The target was an L,D-TPase catalytic domain-containing protein from Alphaproteobacteria, possibly a single domain of it: MAVRLSQAAQTGAENLEYRDGRLRWSAGSAPAAVGRAGVKVDKHEGDGATPAGTHPLLSILYRPDRIVAPLSRLSVKPLAPSDGWVDDPRDANYNRHVSLPYPASAERMWREDDLYDALVVIGYNMEPVVPGAGSAIFLHFGRPDFAPTAGCIAVEREVLLGLLPLLGPGSKISITG

The starting design was a 63-residue minibinder: MMTIAEEYAAAMKEANELYKEALEKYDMTEKQKKQMYHRFKLLLAMLEAIFAEKFRKEKEANQ

Predicted complex (target, then binder):
């Protein structure tokens, strides 16, 4: 009882659920794209899968040259052209935010397309980090054709922008197949 | 435990504070302020929908 009350007591912090092709919240749902390999419990780096389970929503990153800062109680920080996210399982900063250039493989967050104009960092494999279990799992904008991702969750632009203000400390995403 | 009405009032107060804080925190053009206001209006609409559903469920539970 006390543990459940503690989790439920975070006022104004919306939780999200992905299931059967849709991202859901208390007042609605929308189509969502996930990894081309579907939802998996035993995700590994590079497998194209979206990780099953319940994960914290940690922070928001956005393109300050393209959109106004999102409203949210989550941490909101601007992206810079030098932002990278390490995806080399052997690196000490695996699945961490780093500055580019970086001596290990890292995804460049400053994309040419609009997919990362705003994104939420999903706290999969971050505390603690298990080498090789997967990296760089975000909730971000979908492609116009709504193509599968490499493991992230993607939704329509206006859907994501409307959800960000509902998220705060303690918000989580639950992902099932 | 807060009632649903108290949760609603707290959520609306928090939304207003979030918006006011953003206006003070960022040095925005008039176009950006309009975009921020639009985002705030959408937040209010989504909160109304959330709480309308909570109130509906409470009414059903009291039957």
């Amino acid at each position: 009882m006390a543990v459940r009350l503690s989790q439920a007591a975070q006022t104004g912090a919306e939780n999200l659920e992905y299931r059967d092709g849709r991202l859901r919240w208390s007042a609605g749902s929308a189509p969502a794209a996930v990894g081309r390999a579907g939802v998996k419990v035993d995700k590994h780096e590079g497998d194209g899968a979206t990780p099953a389970g319940t994960h914290p929503l940690l922070s928001i990153l956005y393109r300050p040259d393209r959109i106004v800062a999102p409203l949210s109680r989550l941490s909101v920080k601007p992206l810079a052209p030098s932002d990278g996210w390490v995806d080399d399982p052997r690196d000490a900063n695996y699945n961490r935010h780093v500055s580019l250039p970086y001596p290990a493989s890292a995804e460049r967050m400053w994309r040419e397309d609009d997919l990362y104009d705003a994104l939420v960092v999903i706290g999969y494999n971050m505390e603690p980090v298990v080498p090789g279990a997967g990296s760089a799992i975000f909730l971000h904008f979908g492609r116009p054709d709504f193509a599968p991702t490499a493991g992230c969750i993607a939704v329509e632009r206006e859907v994501l922008l409307g959800l960000l203000p509902l998220l705060g400390p303690g918000s989580k995403i639950s992902i099932t197949g | 435990m807060m009632t649903i009405a108290e949760e609603y009032a707290a959520a609306m107060k928090e939304a207003n504070e979030l918006y006011k804080e953003a206006l003070e925190k960022y040095d925005m053009t008039e176009k950006q302020k309009k975009q921020m206001y639009h985002r705030f209006k959408l937040l209010l609409a989504m909160l109304e929908a959330i709480f309308a559903e909570k109130f509906r469920k409470e009414k059903e539970a009291n039957q």

The site included a target loop running through Val68, Ala69, Leu71 and Ser72, a helical stretch from Glu158 to Leu166, and nearby Trp25 and Glu14. The binder met this largely nonpolar surface mainly with its second helix, helped by the first helix and the connecting loop. All structures and outcomes described here came from computation, and none was measured in an experiment.

Each candidate was compared with the reference, meaning the best design up to that point. Substitutions always refer to the binder.

## Candidate 1: Glu17Trp

Glu17Trp sharply decreased predicted affinity. Glu17, in the first helix, had made no lasting contact with the target, yet with tryptophan there the binder could not be placed reliably. The contacts did not explain the loss.

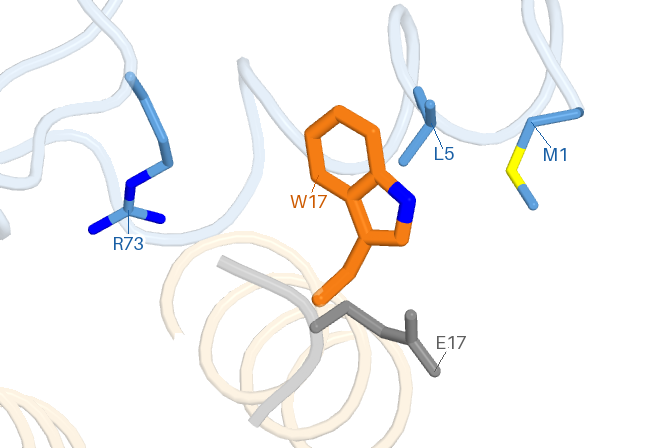
Glu17Trp with target Met1, Leu5 and Arg73, showing the old side chain in gray, the new one in orange and target residues in blue. Here and below, any dashes link polar atoms that lie close in one sampled model; the text goes by what most predictions agree on, which may be fewer bonds.

## Candidate 2: Phe40His

Phe40His was expected to reduce affinity greatly. Phe40, in the second helix, had only grazed target Leu71, but the histidine variant had no dependable binding arrangement. A more polar ring may have disturbed the binder's own packing.

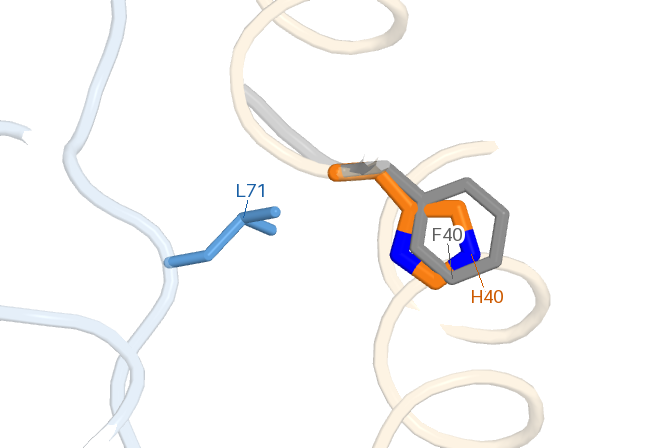
Phe40His beside target Leu71, with the variant overlaid on the reference pose.

## Candidate 3: Arg39Gln

Arg39Gln increased predicted affinity. In the second helix, arginine had formed a salt bridge with target Glu158 and rested against Leu161. Glutamine instead hydrogen-bonded to the target backbone at Ala69 and Leu71 and lay against Pro70 and Leu71. Its amide can both donate and accept hydrogen bonds, which probably suited the loop's exposed backbone. Binder Gln35 also gained contact with target Val68, and binder Met46 with target Leu163. This candidate became the reference.

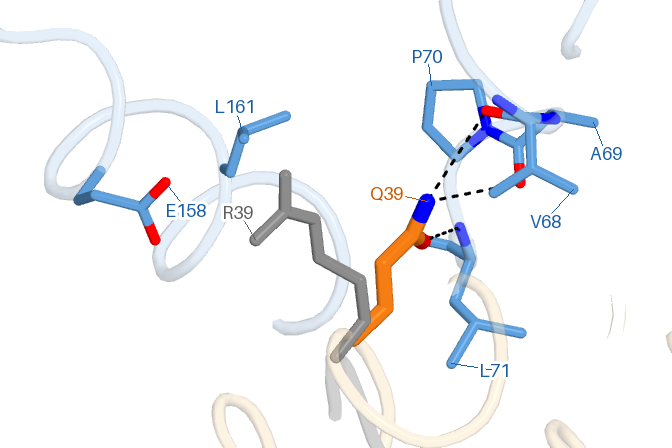
Arg39Gln with target Val68 to Leu71, Glu158 and Leu161.

## Candidate 4: Gln39Ala

With Gln39Ala, predicted affinity decreased steeply. Alanine's methyl group cannot reproduce glutamine's hydrogen bonds to the target loop, and no trustworthy pose emerged. Since arginine had also supported a complex, the position seemed to need reach and polar bonding.

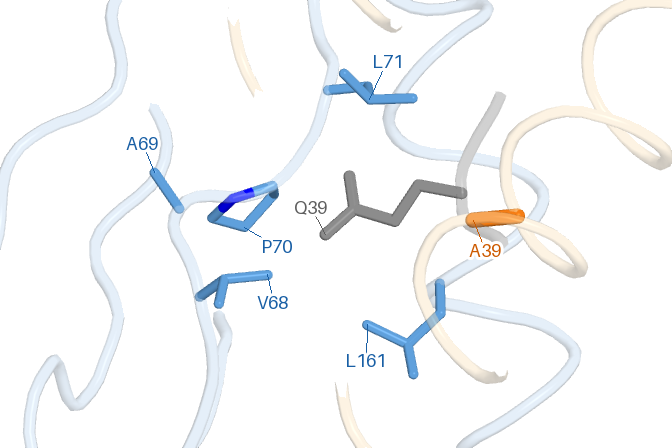
Gln39Ala with target Val68 to Leu71 and Leu161.

## Candidate 5: Leu43His

Leu43His was expected to enhance affinity. Leucine, in the second helix, had touched target Pro165 and Leu166. Histidine kept only Pro165, while binder His38 gained contact with target Glu158. Aromatic rings often sit well against proline, so the benefit may have come from that pairing or from a small adjustment of the helix. His43 joined Gln39 in the reference.

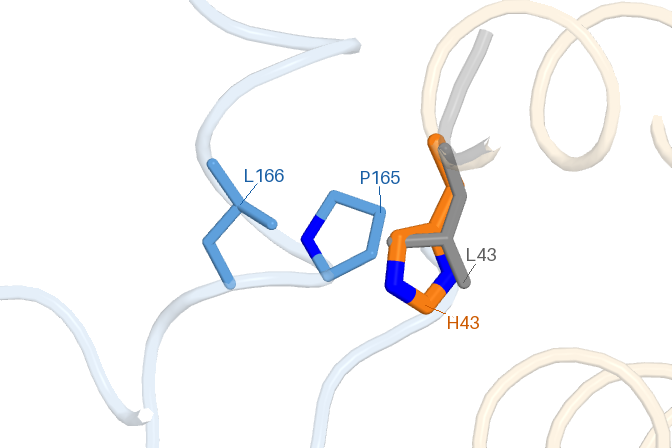
Leu43His beside target Pro165 and Leu166.

## Candidate 6: Gln35His

Gln35His decreased predicted affinity. Either residue at this second-helix position met target Val68, but binder His38 lost its packing against target Glu158, as did binder Gln39 against target Pro70. The stiffer ring may have nudged these neighbors out of place.

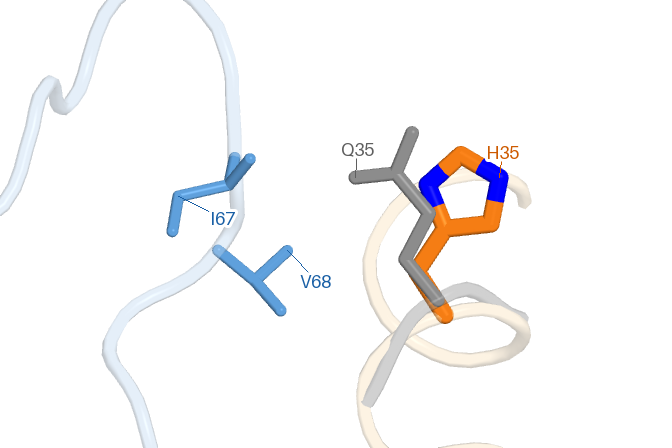
Gln35His beside target Ile67 and Val68.

## Candidate 7: His38Asn, His43Leu, Met46Leu

Together, His38Asn, His43Leu and Met46Leu were expected to reduce affinity markedly. Asn38 lost histidine's hydrogen bond to target Glu158, and Leu43 only brushed target Pro165 and Leu166. Met46 had spanned target Trp25, Gly162, Leu163 and Leu166, whereas the shorter, branched leucine reached only Leu166. The binder also shifted, and no single one of these second-helix changes could be blamed.

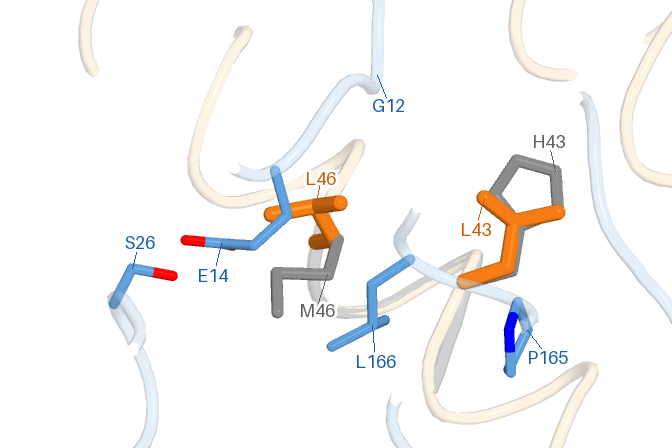
Met46Leu and His43Leu with target Glu14, Ser26, Pro165 and Leu166, with the old binder overlaid on the new pose.

## Candidate 8: Leu18Phe, Leu47Lys, Glu53Pro

Combining Leu18Phe, Leu47Lys and Glu53Pro greatly decreased predicted affinity. In the first helix, Phe18 traded target Leu71 for Arg73 while keeping Ser72. In the second, Lys47 largely gave up leucine's nonpolar contact with target Leu166, and Pro53 lost a faint touch on target Ser26. Proline may also have destabilized the helix. New hydrogen bonds from binder Gln35 and Gln39 to the target Val68 backbone did not compensate.

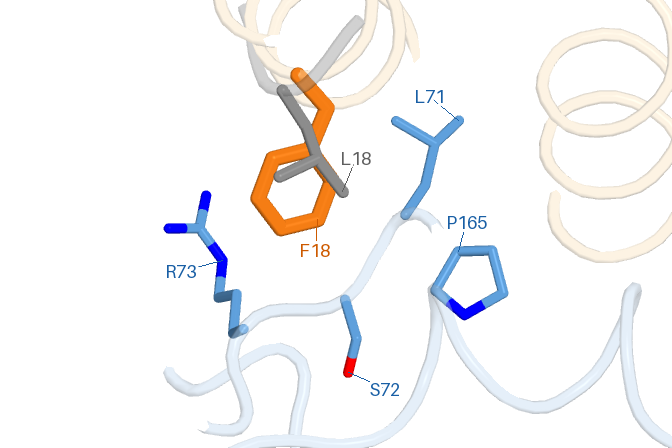
Leu18Phe with target Leu71, Ser72, Arg73 and Pro165.

## Candidate 9: Leu42Asn

Leu42Asn left predicted affinity about the same. Leucine, in the second helix, had rested on target Leu161 and Gly162, whereas asparagine made no persistent contact. Binder His38 also let go of target Glu158. An added hydrogen bond from binder Gln39 to the target Ala69 backbone may have offset these losses. The reference kept Leu42.

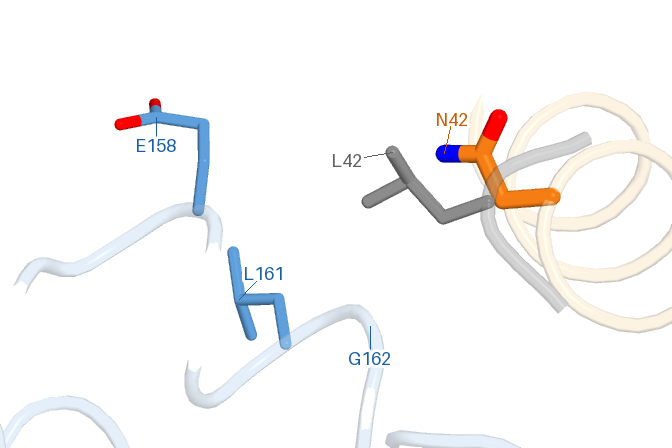
Leu42Asn with target Glu158, Leu161 and Gly162.

## Candidate 10: Leu18Met, Met28Leu, Lys33Leu

With Leu18Met, Met28Leu and Lys33Leu, predicted affinity increased. Met18 retained target Leu71 and Ser72 and extended to Arg73 and Pro165, plausibly because methionine is long and flexible. In the binder's loop, Leu28 turned a glancing contact with target Val68 into steady packing. Position 33, in the second helix, had no stable target contact before or after. Binder Gln35 and Gln39 also gained hydrogen bonds to the target Val68 backbone. The individual contributions were not separated, and all three substitutions entered the reference.

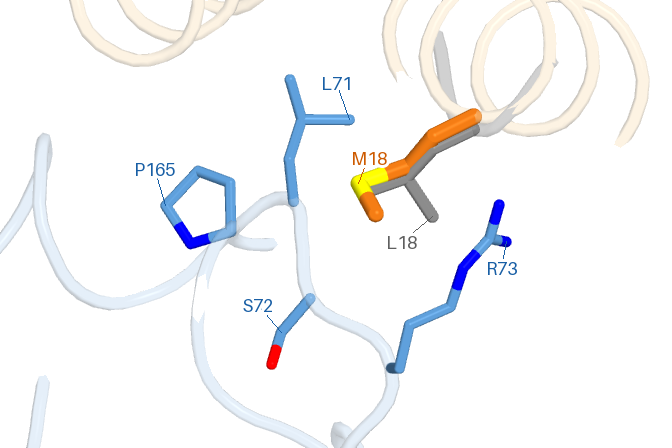
Leu18Met with target Leu71, Ser72, Arg73 and Pro165.

## Candidate 11: Leu42Phe, His43Tyr, Met46Thr

The combination of Leu42Phe, His43Tyr and Met46Thr was expected to reduce affinity substantially. Phe42 took over the target patch around Trp25 that Met46 had occupied, leaving the small Thr46 against target Ala27 and Leu166. Tyr43 touched target Pro165 and Leu166. The binder moved, pulling its Met18 off target Ser72 and Pro165 and its Tyr26 off target Ala69. Filling the same patch from another position apparently spoiled the fit elsewhere.

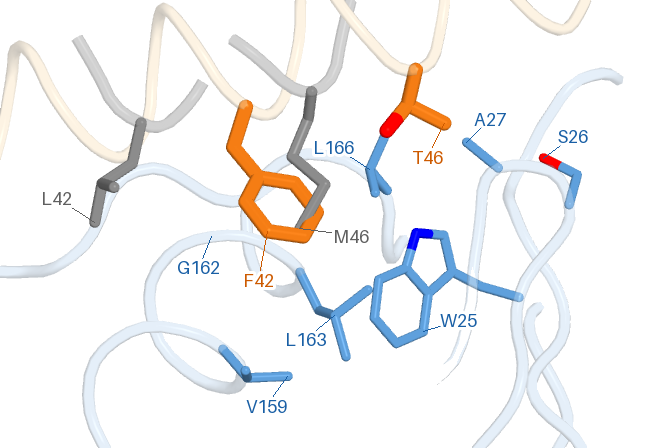
Met46Thr and Leu42Phe with target Trp25, Ala27, Gly162, Leu163 and Leu166.

## Candidate 12: Gln32Val, Met46Tyr, Ala49Phe

Gln32Val, Met46Tyr and Ala49Phe, all in the second helix, sharply decreased predicted affinity. Gln32 had met target Val68, Met46 had filled the patch by target Trp25, and Ala49 had skimmed target Ala27. The variant could not be positioned with confidence. Crowding by the new aromatic rings was one possible cause.

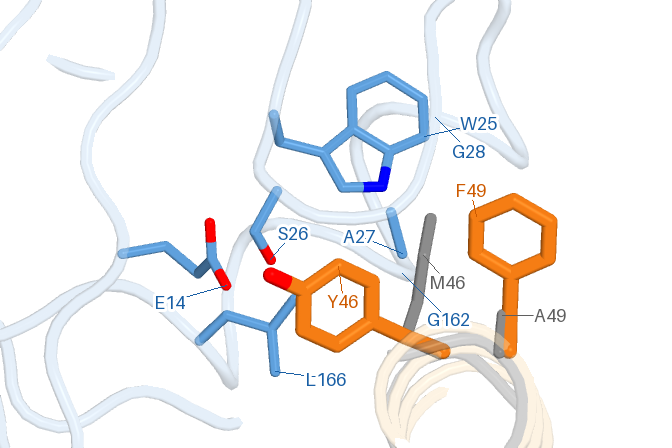
Met46Tyr and Ala49Phe overlaid on the reference pose, with target Trp25, Ala27, Gly162 and Leu166.

## Candidate 13: Gln39Tyr, Phe40Ala, Leu42Ile

After Gln39Tyr, Phe40Ala and Leu42Ile, predicted affinity decreased. Tyr39 kept the hydrogen bond to the target backbone at Val68 but lost that at Leu71. Ala40 no longer reached the target, while Ile42 preserved leucine's contacts. Binder Met18 also slipped off target Arg73 and Pro165. The changes at 39 and 40 seemed the likelier causes, though neither was isolated.

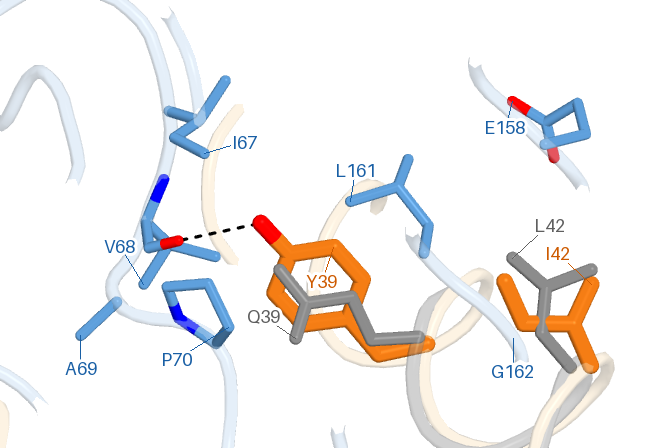
Gln39Tyr and Leu42Ile with target Val68, Pro70, Leu161 and Gly162.

## Candidate 14: Phe40Leu

Phe40Leu was expected to reduce affinity. The light touch on target Leu71 disappeared, and binder Met18 lost target Ser72, Arg73 and Pro165, although binder Tyr19 and Gln35 gained contacts with the target loop. Taken with Phe40His, this suggested that a large nonpolar ring helped hold the binder's helices in position.

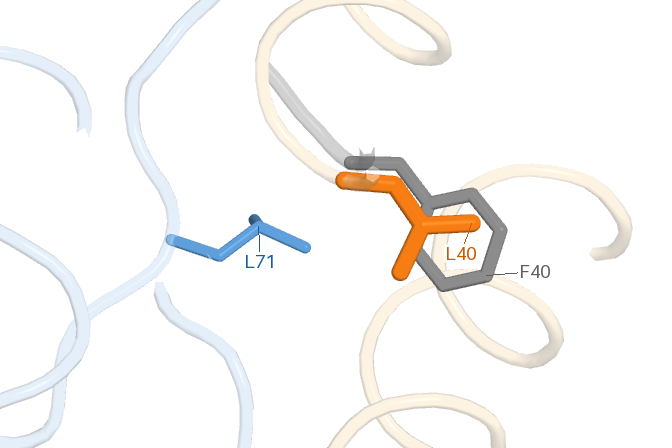
Phe40Leu beside target Leu71.

## Candidate 15: Leu42Phe

On its own, Leu42Phe decreased predicted affinity by a wide margin. The ring kept target Gly162 but exchanged Leu161 for Glu158. Binder Met18 lost target Pro165, and target Val68 lost both its packing with binder Leu28 and its hydrogen bond from binder Gln35. Because asparagine had been tolerated, excess bulk was the probable problem.

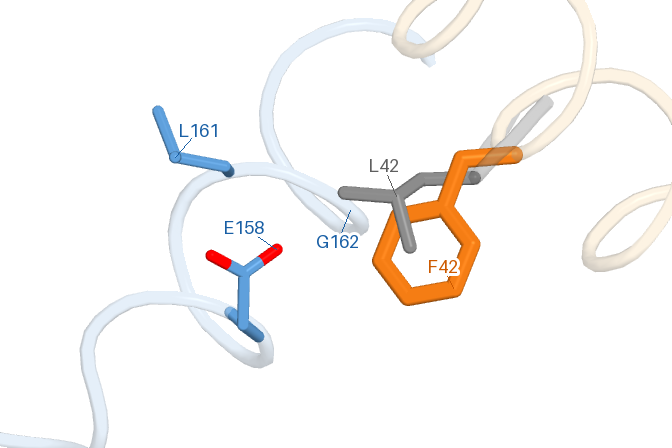
Leu42Phe with target Glu158, Leu161 and Gly162.

## Candidate 16: Met36Gln

Met36Gln made no appreciable difference to predicted affinity. From the second helix, both side chains lay against target Val68 and Leu71, so glutamine's similar length and flexibility may have been enough. The reference retained Met36.

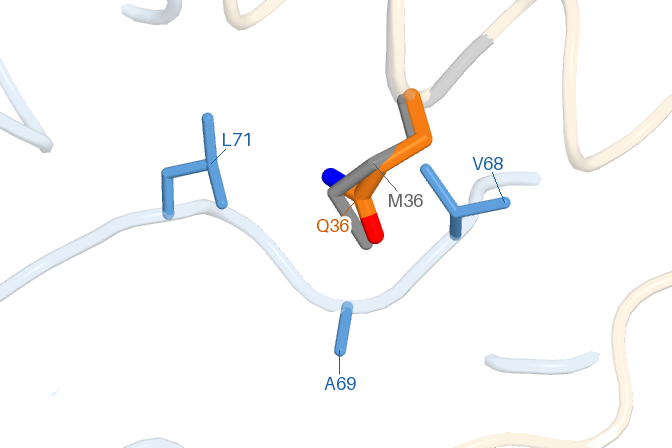
Met36Gln with target Val68, Ala69 and Leu71.

## Candidate 17: Tyr19Glu

Tyr19Glu was expected to reduce affinity severely. Tyr19, in the first helix, had made only marginal contact with target Leu71, yet the variant yielded no reliable complex. Replacing a ring with a charge may have disrupted the binder's core or been unfavorable near that nonpolar target residue.

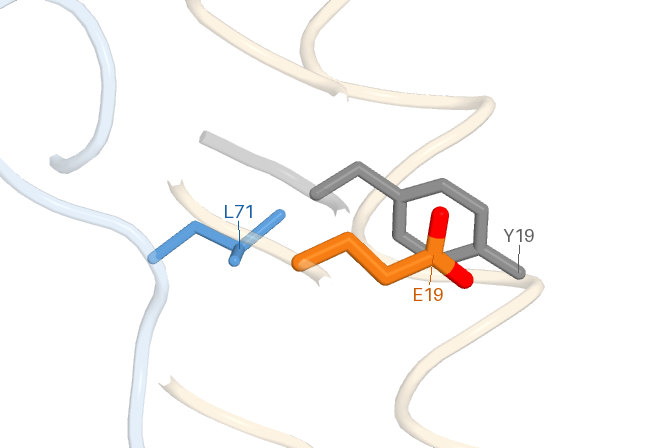
Tyr19Glu beside target Leu71, with the variant overlaid on the reference pose.

## The final design

Candidate 10 was the best overall: MMTIAEEYAAAMKEANEMYKEALEKYDLTEKQLKQMYHQFKLHLAMLEAIFAEKFRKEKEANQ

It carried Leu18Met, Met28Leu, Lys33Leu, Arg39Gln and Leu43His. Its predicted affinity was far higher than that of the starting design, and its interface was modelled with confidence.

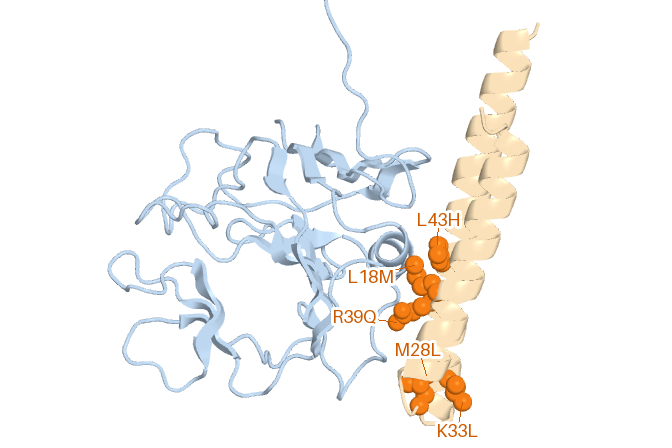
The final complex, with the target in pale blue, the binder in pale orange and side chains that differ from the start as orange spheres.

## What the predictions favored

The predictions favored a binder that combined hydrogen bonds to the target loop's backbone with nonpolar packing along the target's helical stretch. The clearest evidence supported glutamine at binder position 39, bonding to the loop alongside Gln35, and histidine at 43, against target Pro165. Less directly, grouped substitutions supported flexible methionines at 18 and 46, leucine at 28 against target Val68, and leucine at 47 against target Leu166. Binder positions 36 and 42 tolerated polar side chains of similar size.

The predictions disfavored alanine at binder position 39, histidine at 35 and bulky rings at 17 and 42. They also favored keeping the binder's aromatic Tyr19 and Phe40, which hardly touched the target but were costly to replace.